Side chains at the interface of a DUF433 minibinder

The starting design is a helical minibinder of 91 residues that sits against a mostly helical surface of its target, a bacterial DUF433 domain-containing protein. All structures and outcomes here are computed, not measured, with each effect reflecting how a prediction rates the interface.

Target sequence: MIGNAKWRDRAMIQDQPAGVHSDPRIMGGTPVFVGTRVPFQTLLDYLEAGQPLSDFLDDFPTVVREQAIAALEEAKEALLARARATG

Starting binder sequence: SSKDDLSNFSPEERVKIMRGLMMIYLTFKAEGNPKAEELKKDILEGAKFVDLDDLYKAQKEAAEKGGAELGSPESPEFKKLWKEIKKAKAQ

A model of the two together, with the target as the first chain:
């Protein structure tokens, strides 16, 4: 595969930090949004309370909208996997 | 006893799972995310595995407690989704 500055520029633009990760050095490995100390559970708490995504982002401005959406996509898959396991 | 462990998907856990999916759907819908339609199909299938009275009650209580706009029983998008959920369950 030949390296190409153009594909790297496109990858960097499209490959914005968009998710959640666990780092043992941050809150004991609690899942947090990449580049922040904001727990993923906080977004889930907002959703459980029926708060719109904009309220969460206003309250936690270090979280980028695309990160929150990516995390919700992952949460959706996890919830579906649990639901399908029961039948 | 392992069949009854934390992953056993009690009726209460099924309600929580379904509520989570519904709130993600409503969020995607509000954001214009086309993956909302995919998720709706999964929600309608999941309706088979949950008590709808329990689900509706839980959703209403959460919206009232949080002062919620999204997912409120009064919300047009929730009402549309709920109508489809009831239709799917009636099968």

The binder's first helix lays I17, L21, I24 and F28 along the target helix that includes I69 through L80. Its second helix adds salt bridges, from binder K35 to target E73 and from binder D42 to target R84. A binder loop carrying A68 and L70 meets the target loop at G50.

Q: Binder E31, in the first helix, rests against target L53 and forms a salt bridge with target R65. What does E31N do?

A: Predicted binding is reduced, and the model cannot place the binder with confidence. Asparagine is shorter and uncharged, so losing the salt bridge is a plausible cause.

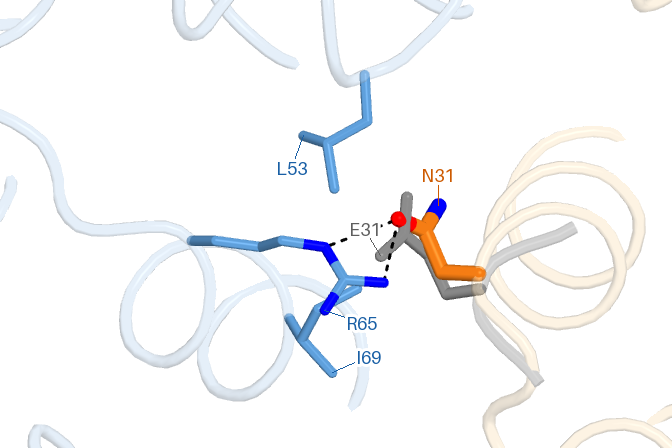
E31N beside target L53, R65 and I69, with the old side chain in gray, the new one in orange and target residues in blue. Dashes in these pictures mark polar contacts in a single prediction; some don't hold up in repeat predictions, and the text doesn't count them.

Q: Binder R19, on the same helix, donates a hydrogen bond to the backbone of target E48. How does R19N fare?

A: The modelled interface deteriorates relative to the start, with no dependable structure to inspect. Asparagine can donate hydrogen bonds too, but probably lacks the reach, and it offers no positive charge to the acidic target residue.

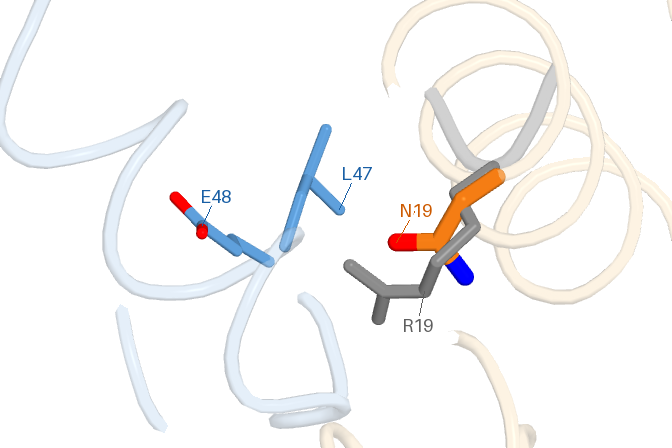
R19N laid onto the starting pose, near target L47 and E48.

Q: Binder F9 touches target R82 and T86 from a loop, I24 meets target L72, A75 and K76, and A62 in the third helix grazes target E48 and A49. What happens with F9H, I24W and A62V together?

A: Computed binding goes down sharply, and the binder's placement is uncertain. Tryptophan may be too bulky for the space between the helices, although its effect cannot be separated from those of the other mutations.

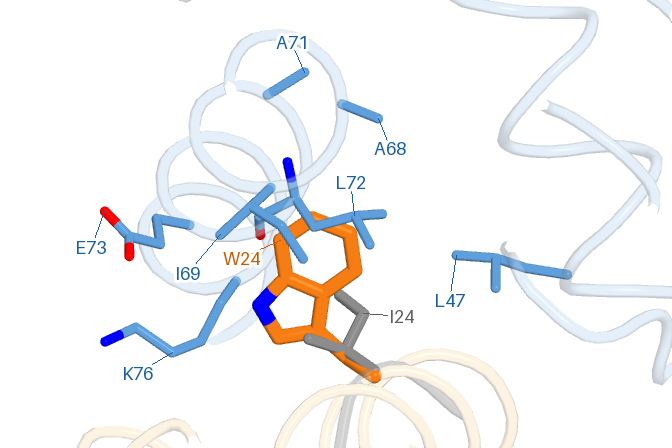
I24W laid onto the starting pose, among target residues including L47, L72, E73 and K76.

Q: What if I24M alone replaces the binder isoleucine lying against target L72, A75 and K76?

A: This design is less likely to bind, by the model, and its contacts cannot be read reliably. Methionine is also hydrophobic, which suggests that the compact, branched shape of isoleucine matters here.

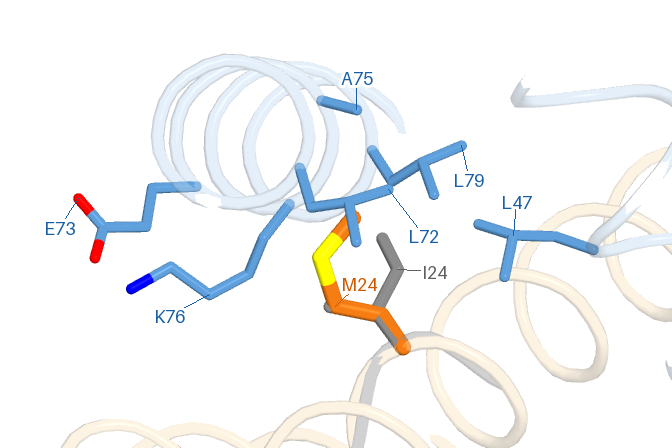
I24M superimposed on the starting pose, with target L72, A75, K76 and their neighbours.

Q: Binder L21 nestles among target K76, L79 and L80. What is the effect of L21R?

A: Predicted binding is greatly reduced, and no trustworthy arrangement emerges. Arginine would bring a charge against two target leucines and close to a positive lysine, probably a poor exchange for nonpolar packing.

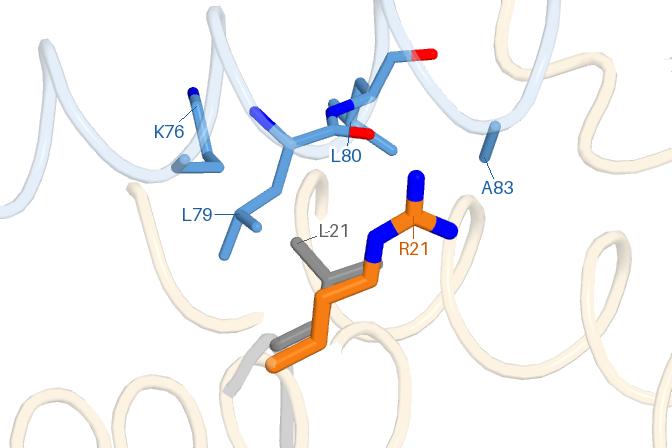
L21R laid onto the starting pose, facing target K76, L79, L80 and A83.

Q: Binder T27, in the first helix, contacts target L53. How does T27I compare?

A: Computed binding goes down. A hydrophobic side chain next to a leucine seems reasonable, but the model settles on no clear placement, so contacts do not explain the result.

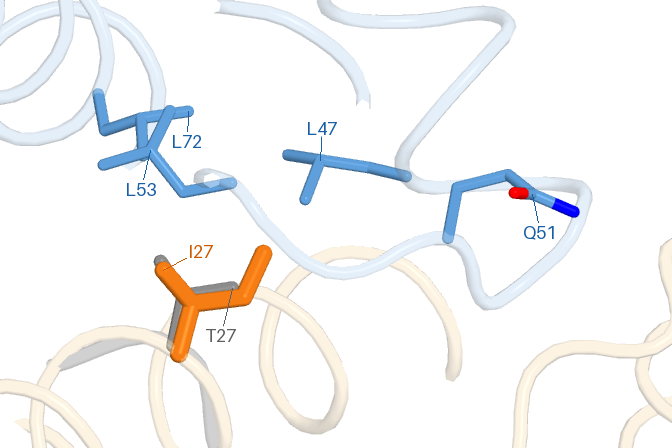
T27I overlaid on the starting pose, near target L47, Q51, L53 and L72.

Q: Returning to binder R19 and its hydrogen bond to the backbone of target E48, what does R19A do?

A: The modelled interface deteriorates and the pose is uncertain, leaving the starting design as the current lead. Both alanine and asparagine fall short, which suggests that arginine's length or charge is useful here.

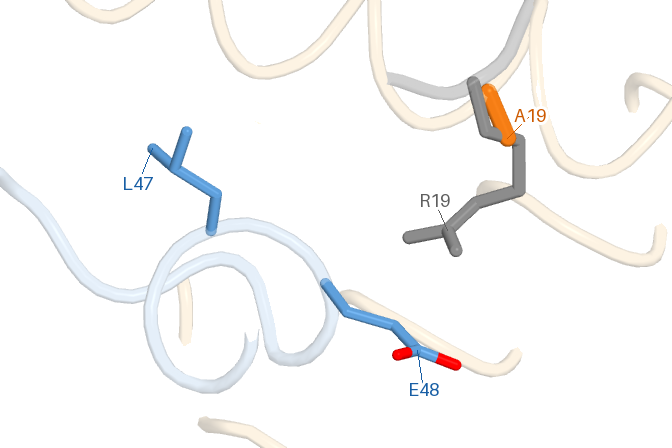
R19A laid onto the starting pose, beside target L47 and E48.

Q: Binder F9 lies against target R82 and T86. What follows from F9V on its own?

A: Predicted binding is greatly improved, and this design becomes the current lead. Valine keeps the contact with target T86, while binder E13 gains a salt bridge to target R82 and binder F28 loses touch with target I69. Removing the large ring may free the target arginine to pair with the glutamate.

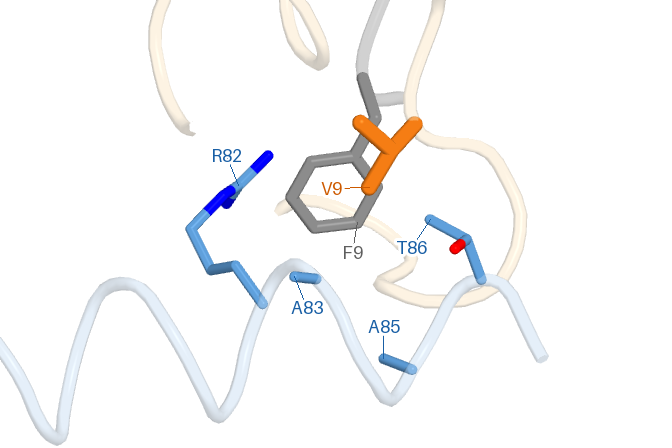
F9V with target R82, A83, A85 and T86.

Q: Binder D4, in the N-terminal loop, has no consistent contact with the target. What happens when D4Y joins F9V?

A: The modelled interface improves, and the mutation is carried forward. Tyrosine lies against target L80, A83 and R84, so its broad ring probably helps anchor the loop. Elsewhere, binder F28 regains target I69, while binder E69 comes near the similarly charged target D55.

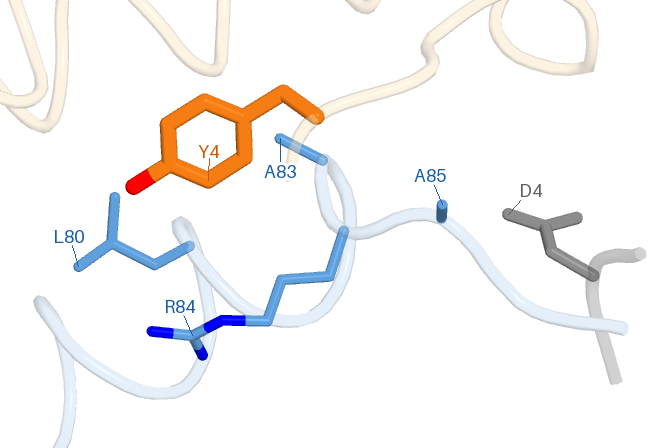
D4Y beside target L80, A83, R84 and A85, with the previous binder laid onto the new pose.

Q: In the current lead, binder D42 in the second helix rests on target L80. How does D42V fare?

A: Computed binding goes down, so the aspartate stays. Valine only brushes target L80, although binder L70 picks up target P52. Extra hydrophobicity seems to offer little when the side chain does not fit against its neighbour.

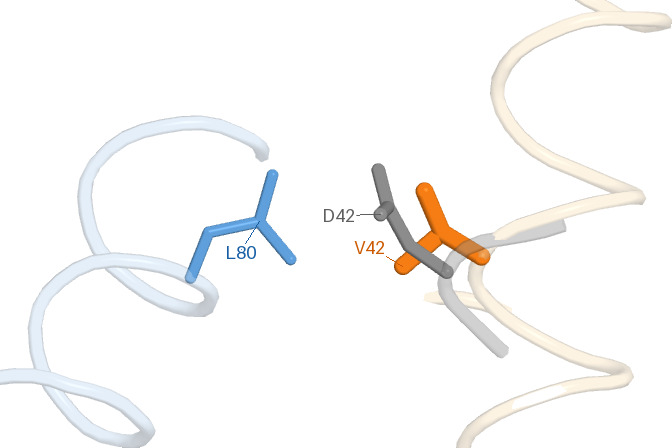
D42V next to target L80.

Q: Binder K3 makes a backbone hydrogen bond with target A85, G46 in the second helix has no lasting target contact, and binder A68 touches target G50. What do K3L, G46I and A68G do together?

A: The design is more likely to bind, by the model, and all three enter the current lead. L3 keeps the backbone bond, I46 reaches target A83, and G68 forms a backbone hydrogen bond with target A49. Binder R19 loses its bond to the backbone of target E48, binder T27 loosens from target L72, and binder E69 is no longer close to target D55. Added packing, a more flexible loop and less repulsion could each contribute, but no mutation can be credited individually.

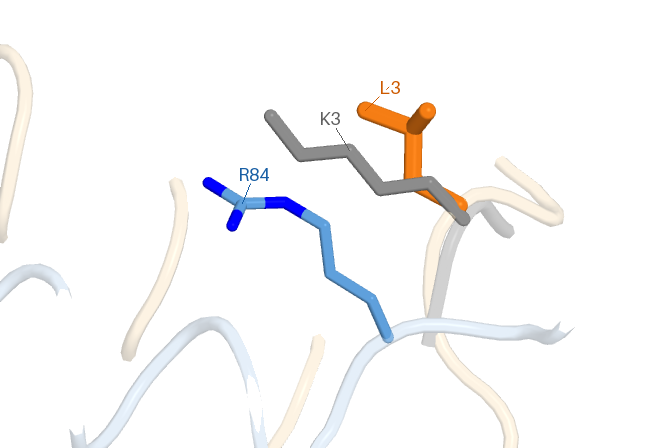
K3L near target R84.

Q: Binder I17 sits against target L79 and R82. What does I17L change?

A: Predicted binding is essentially unchanged, and the current lead keeps isoleucine. Leucine touches the same target residues, so this spot appears to accept either shape.

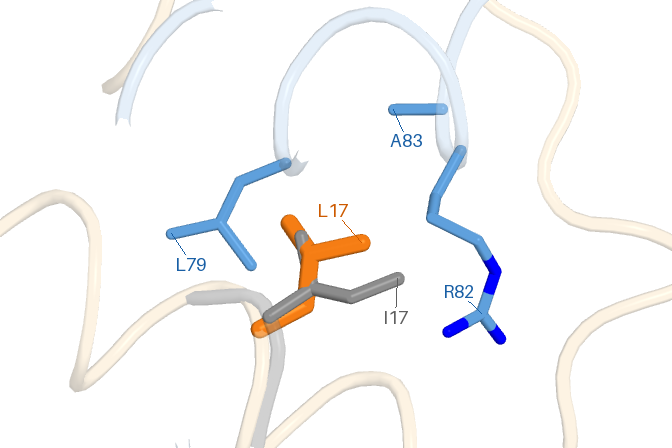
I17L with target L79, R82 and A83.

Q: Binder Y4 covers target L80, A83 and R84, L21 meets target K76, L79 and L80, and E31 contacts target L53 and R65. What is the result of Y4Q, L21M and E31D?

A: The modelled interface deteriorates. Q4 has no stable contact, M21 loses target K76, and D31 keeps the salt bridge to target R65 but leaves target L53. Binder L3 and D5 lose their backbone bonds to the target, though L3 gains target L80. A loosened loop and thinner helix packing may share the blame.

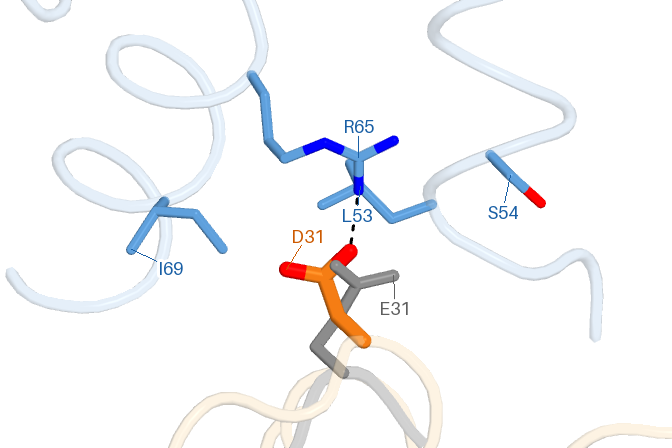
E31D with target L53, S54, R65 and I69.

Q: Binder M23 now skims target L47 and G50, T27 skims target L47, L53 and L72, and binder E69 shares a backbone hydrogen bond with target G50. How do M23V, T27M and E69S fare?

A: Predicted binding is reduced. V23 settles against target L47, M27 against target L47, L53 and L72, and S69 retains the backbone bond, but binder F28 loses target I69. The added contacts do not explain the decline. A larger residue at position 27 may disturb its neighbours, which would also fit T27I.

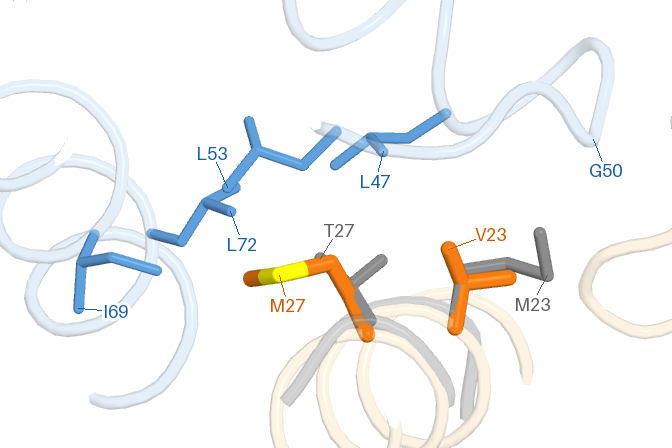
T27M and M23V among target L47, G50, L53, I69 and L72.

Q: Binder S2, near the tip of the chain, makes glancing contact with target A85. What does S2M do?

A: Computed binding stays about level, and serine is retained. Methionine makes the same faint contact, so this position probably contributes little.

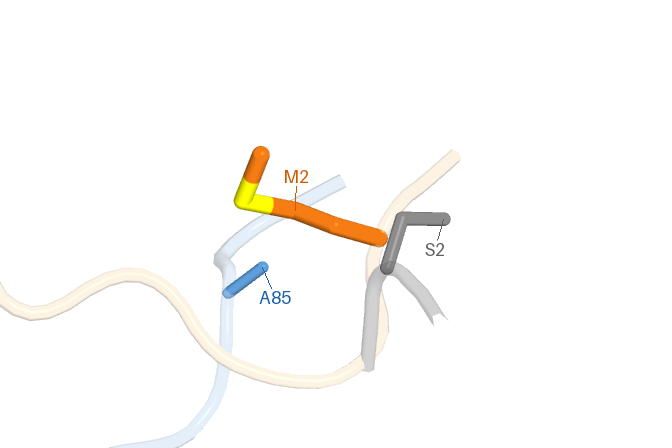
S2M near target A85.

Q: Binder K35 lies against target E73 and forms a salt bridge with it. How does K35R compare?

A: The design is about as likely to bind, by the model, and the current lead stands. Arginine preserves the salt bridge, but packs less against target E73 and approaches the positive target K76. Either basic side chain seems adequate.

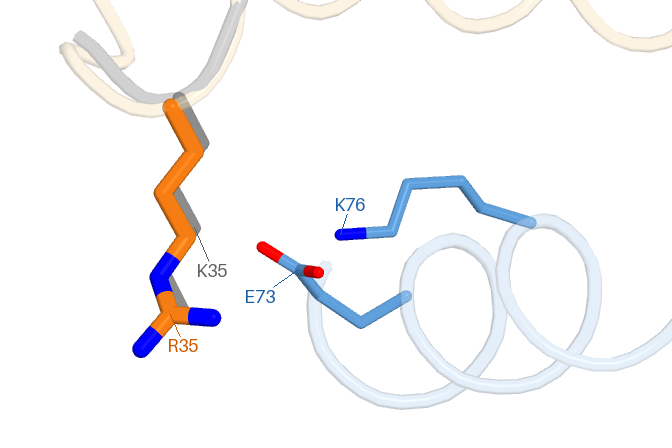
K35R with target E73 and K76.

Q: Binder Y4 contacts target L80, A83 and R84, F28 spans target I69, L72 and E73, and I46 touches target A83. What happens with Y4D, F28M and I46V?

A: Computed binding goes down. D4 finds no steady partner, M28 only grazes target E73, and V46 only grazes target L80. Binder L3 and D5 lose their backbone bonds, and binder K35 packs less on target E73. Binder I24 gains target L72 and binder D42 pairs with target R84, but these gains apparently cannot replace the packing of the larger side chains.

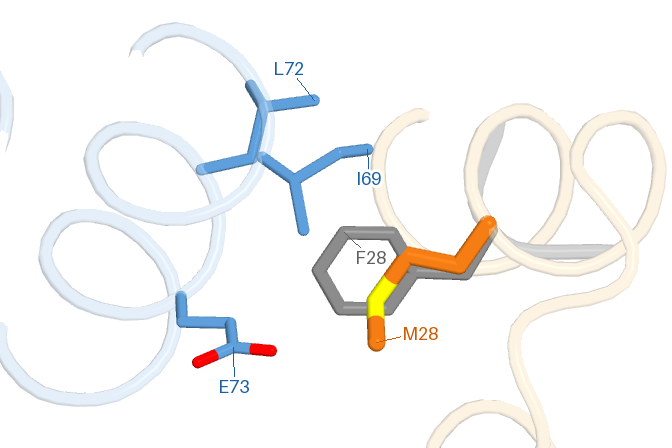
F28M facing target I69, L72 and E73.

Q: Binder D5 bonds to the backbone of target A83 and touches target A85, while binder E13 and R19 form salt bridges with target R82 and E48, respectively. What do D5L, E13D and R19N do?

A: The modelled interface deteriorates severely, and the binder adopts a different pose. L5 lands on target P31, D13 brushes target Q41, and N19 hydrogen bonds to the backbone of target L47. Disturbing both salt bridges and the loop at once may remove what sets the binder's orientation.

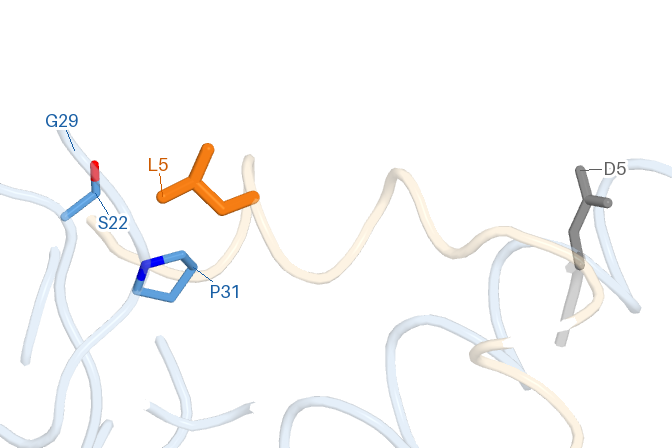
D5L near target S22, G29 and P31, with the previous binder laid onto the new pose.

Q: Binder Y4 lies on target L80, A83 and R84, R19 pairs with target E48, and D42 touches target L80. What comes of Y4M, R19H and D42G?

A: Predicted binding is much reduced. M4 makes no persistent contact, H19 touches target E48 without a salt bridge, and G42 scarcely reaches target L80 and R84. Binder L3 and D5 again lose their backbone bonds. These combined losses probably outweigh new packing by binder M23 and T27 on target L47 and by binder I24 on target L72.

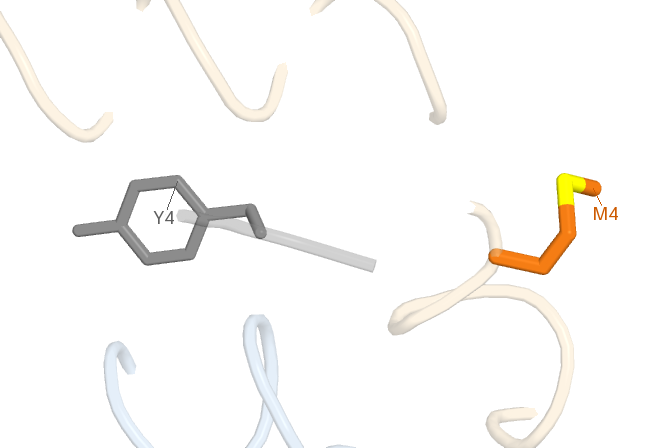
Y4M with the previous binder laid onto the new pose and no target residue close enough to draw.

The best design overall carries K3L, D4Y, F9V, G46I and A68G. Its predicted binding is greatly improved over the start, and its interface is modelled with confidence.

Final binder sequence: SSLYDLSNVSPEERVKIMRGLMMIYLTFKAEGNPKAEELKKDILEIAKFVDLDDLYKAQKEAAEKGGGELGSPESPEFKKLWKEIKKAKAQ

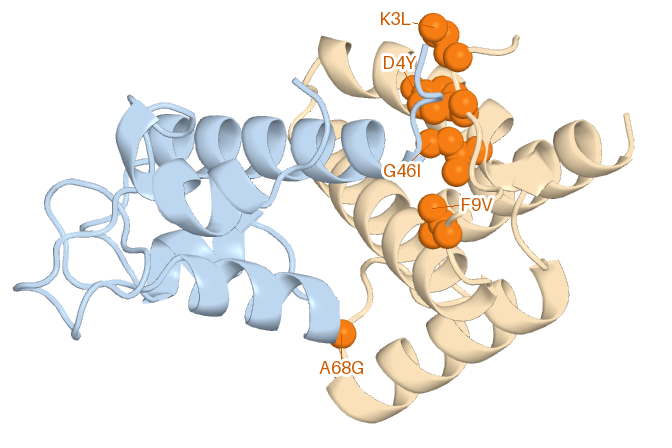
The whole final complex, with the target in pale blue, the binder in pale orange and side chains that differ from the start as orange spheres.

For this target, the predictions favor a hydrophobic stripe at binder positions 17, 21, 24 and 28, facing the target helix from I69 to R82. Isoleucine or leucine serves at 17, while leucine at 21 and isoleucine at 24 outperform the alternatives tried. Phenylalanine appears to suit 28, though that evidence comes from a combined change. Around the stripe, the favored design pairs binder E13, R19, E31 and K35 with target R82, E48, R65 and E73, respectively, and arginine also works at 35.

Near the target's C-terminal end, the predictions favor tyrosine at binder position 4, valine over phenylalanine at 9, and aspartate over valine at 42. Leucine at 3, isoleucine at 46 and glycine at 68 help as a group, with the binder's loops making backbone hydrogen bonds to target A49, G50, A83 and A85. The modelled results argue against a positive charge at binder position 21, shorter neutral residues at 19 or 31, and longer or bulkier side chains at 24 or 27.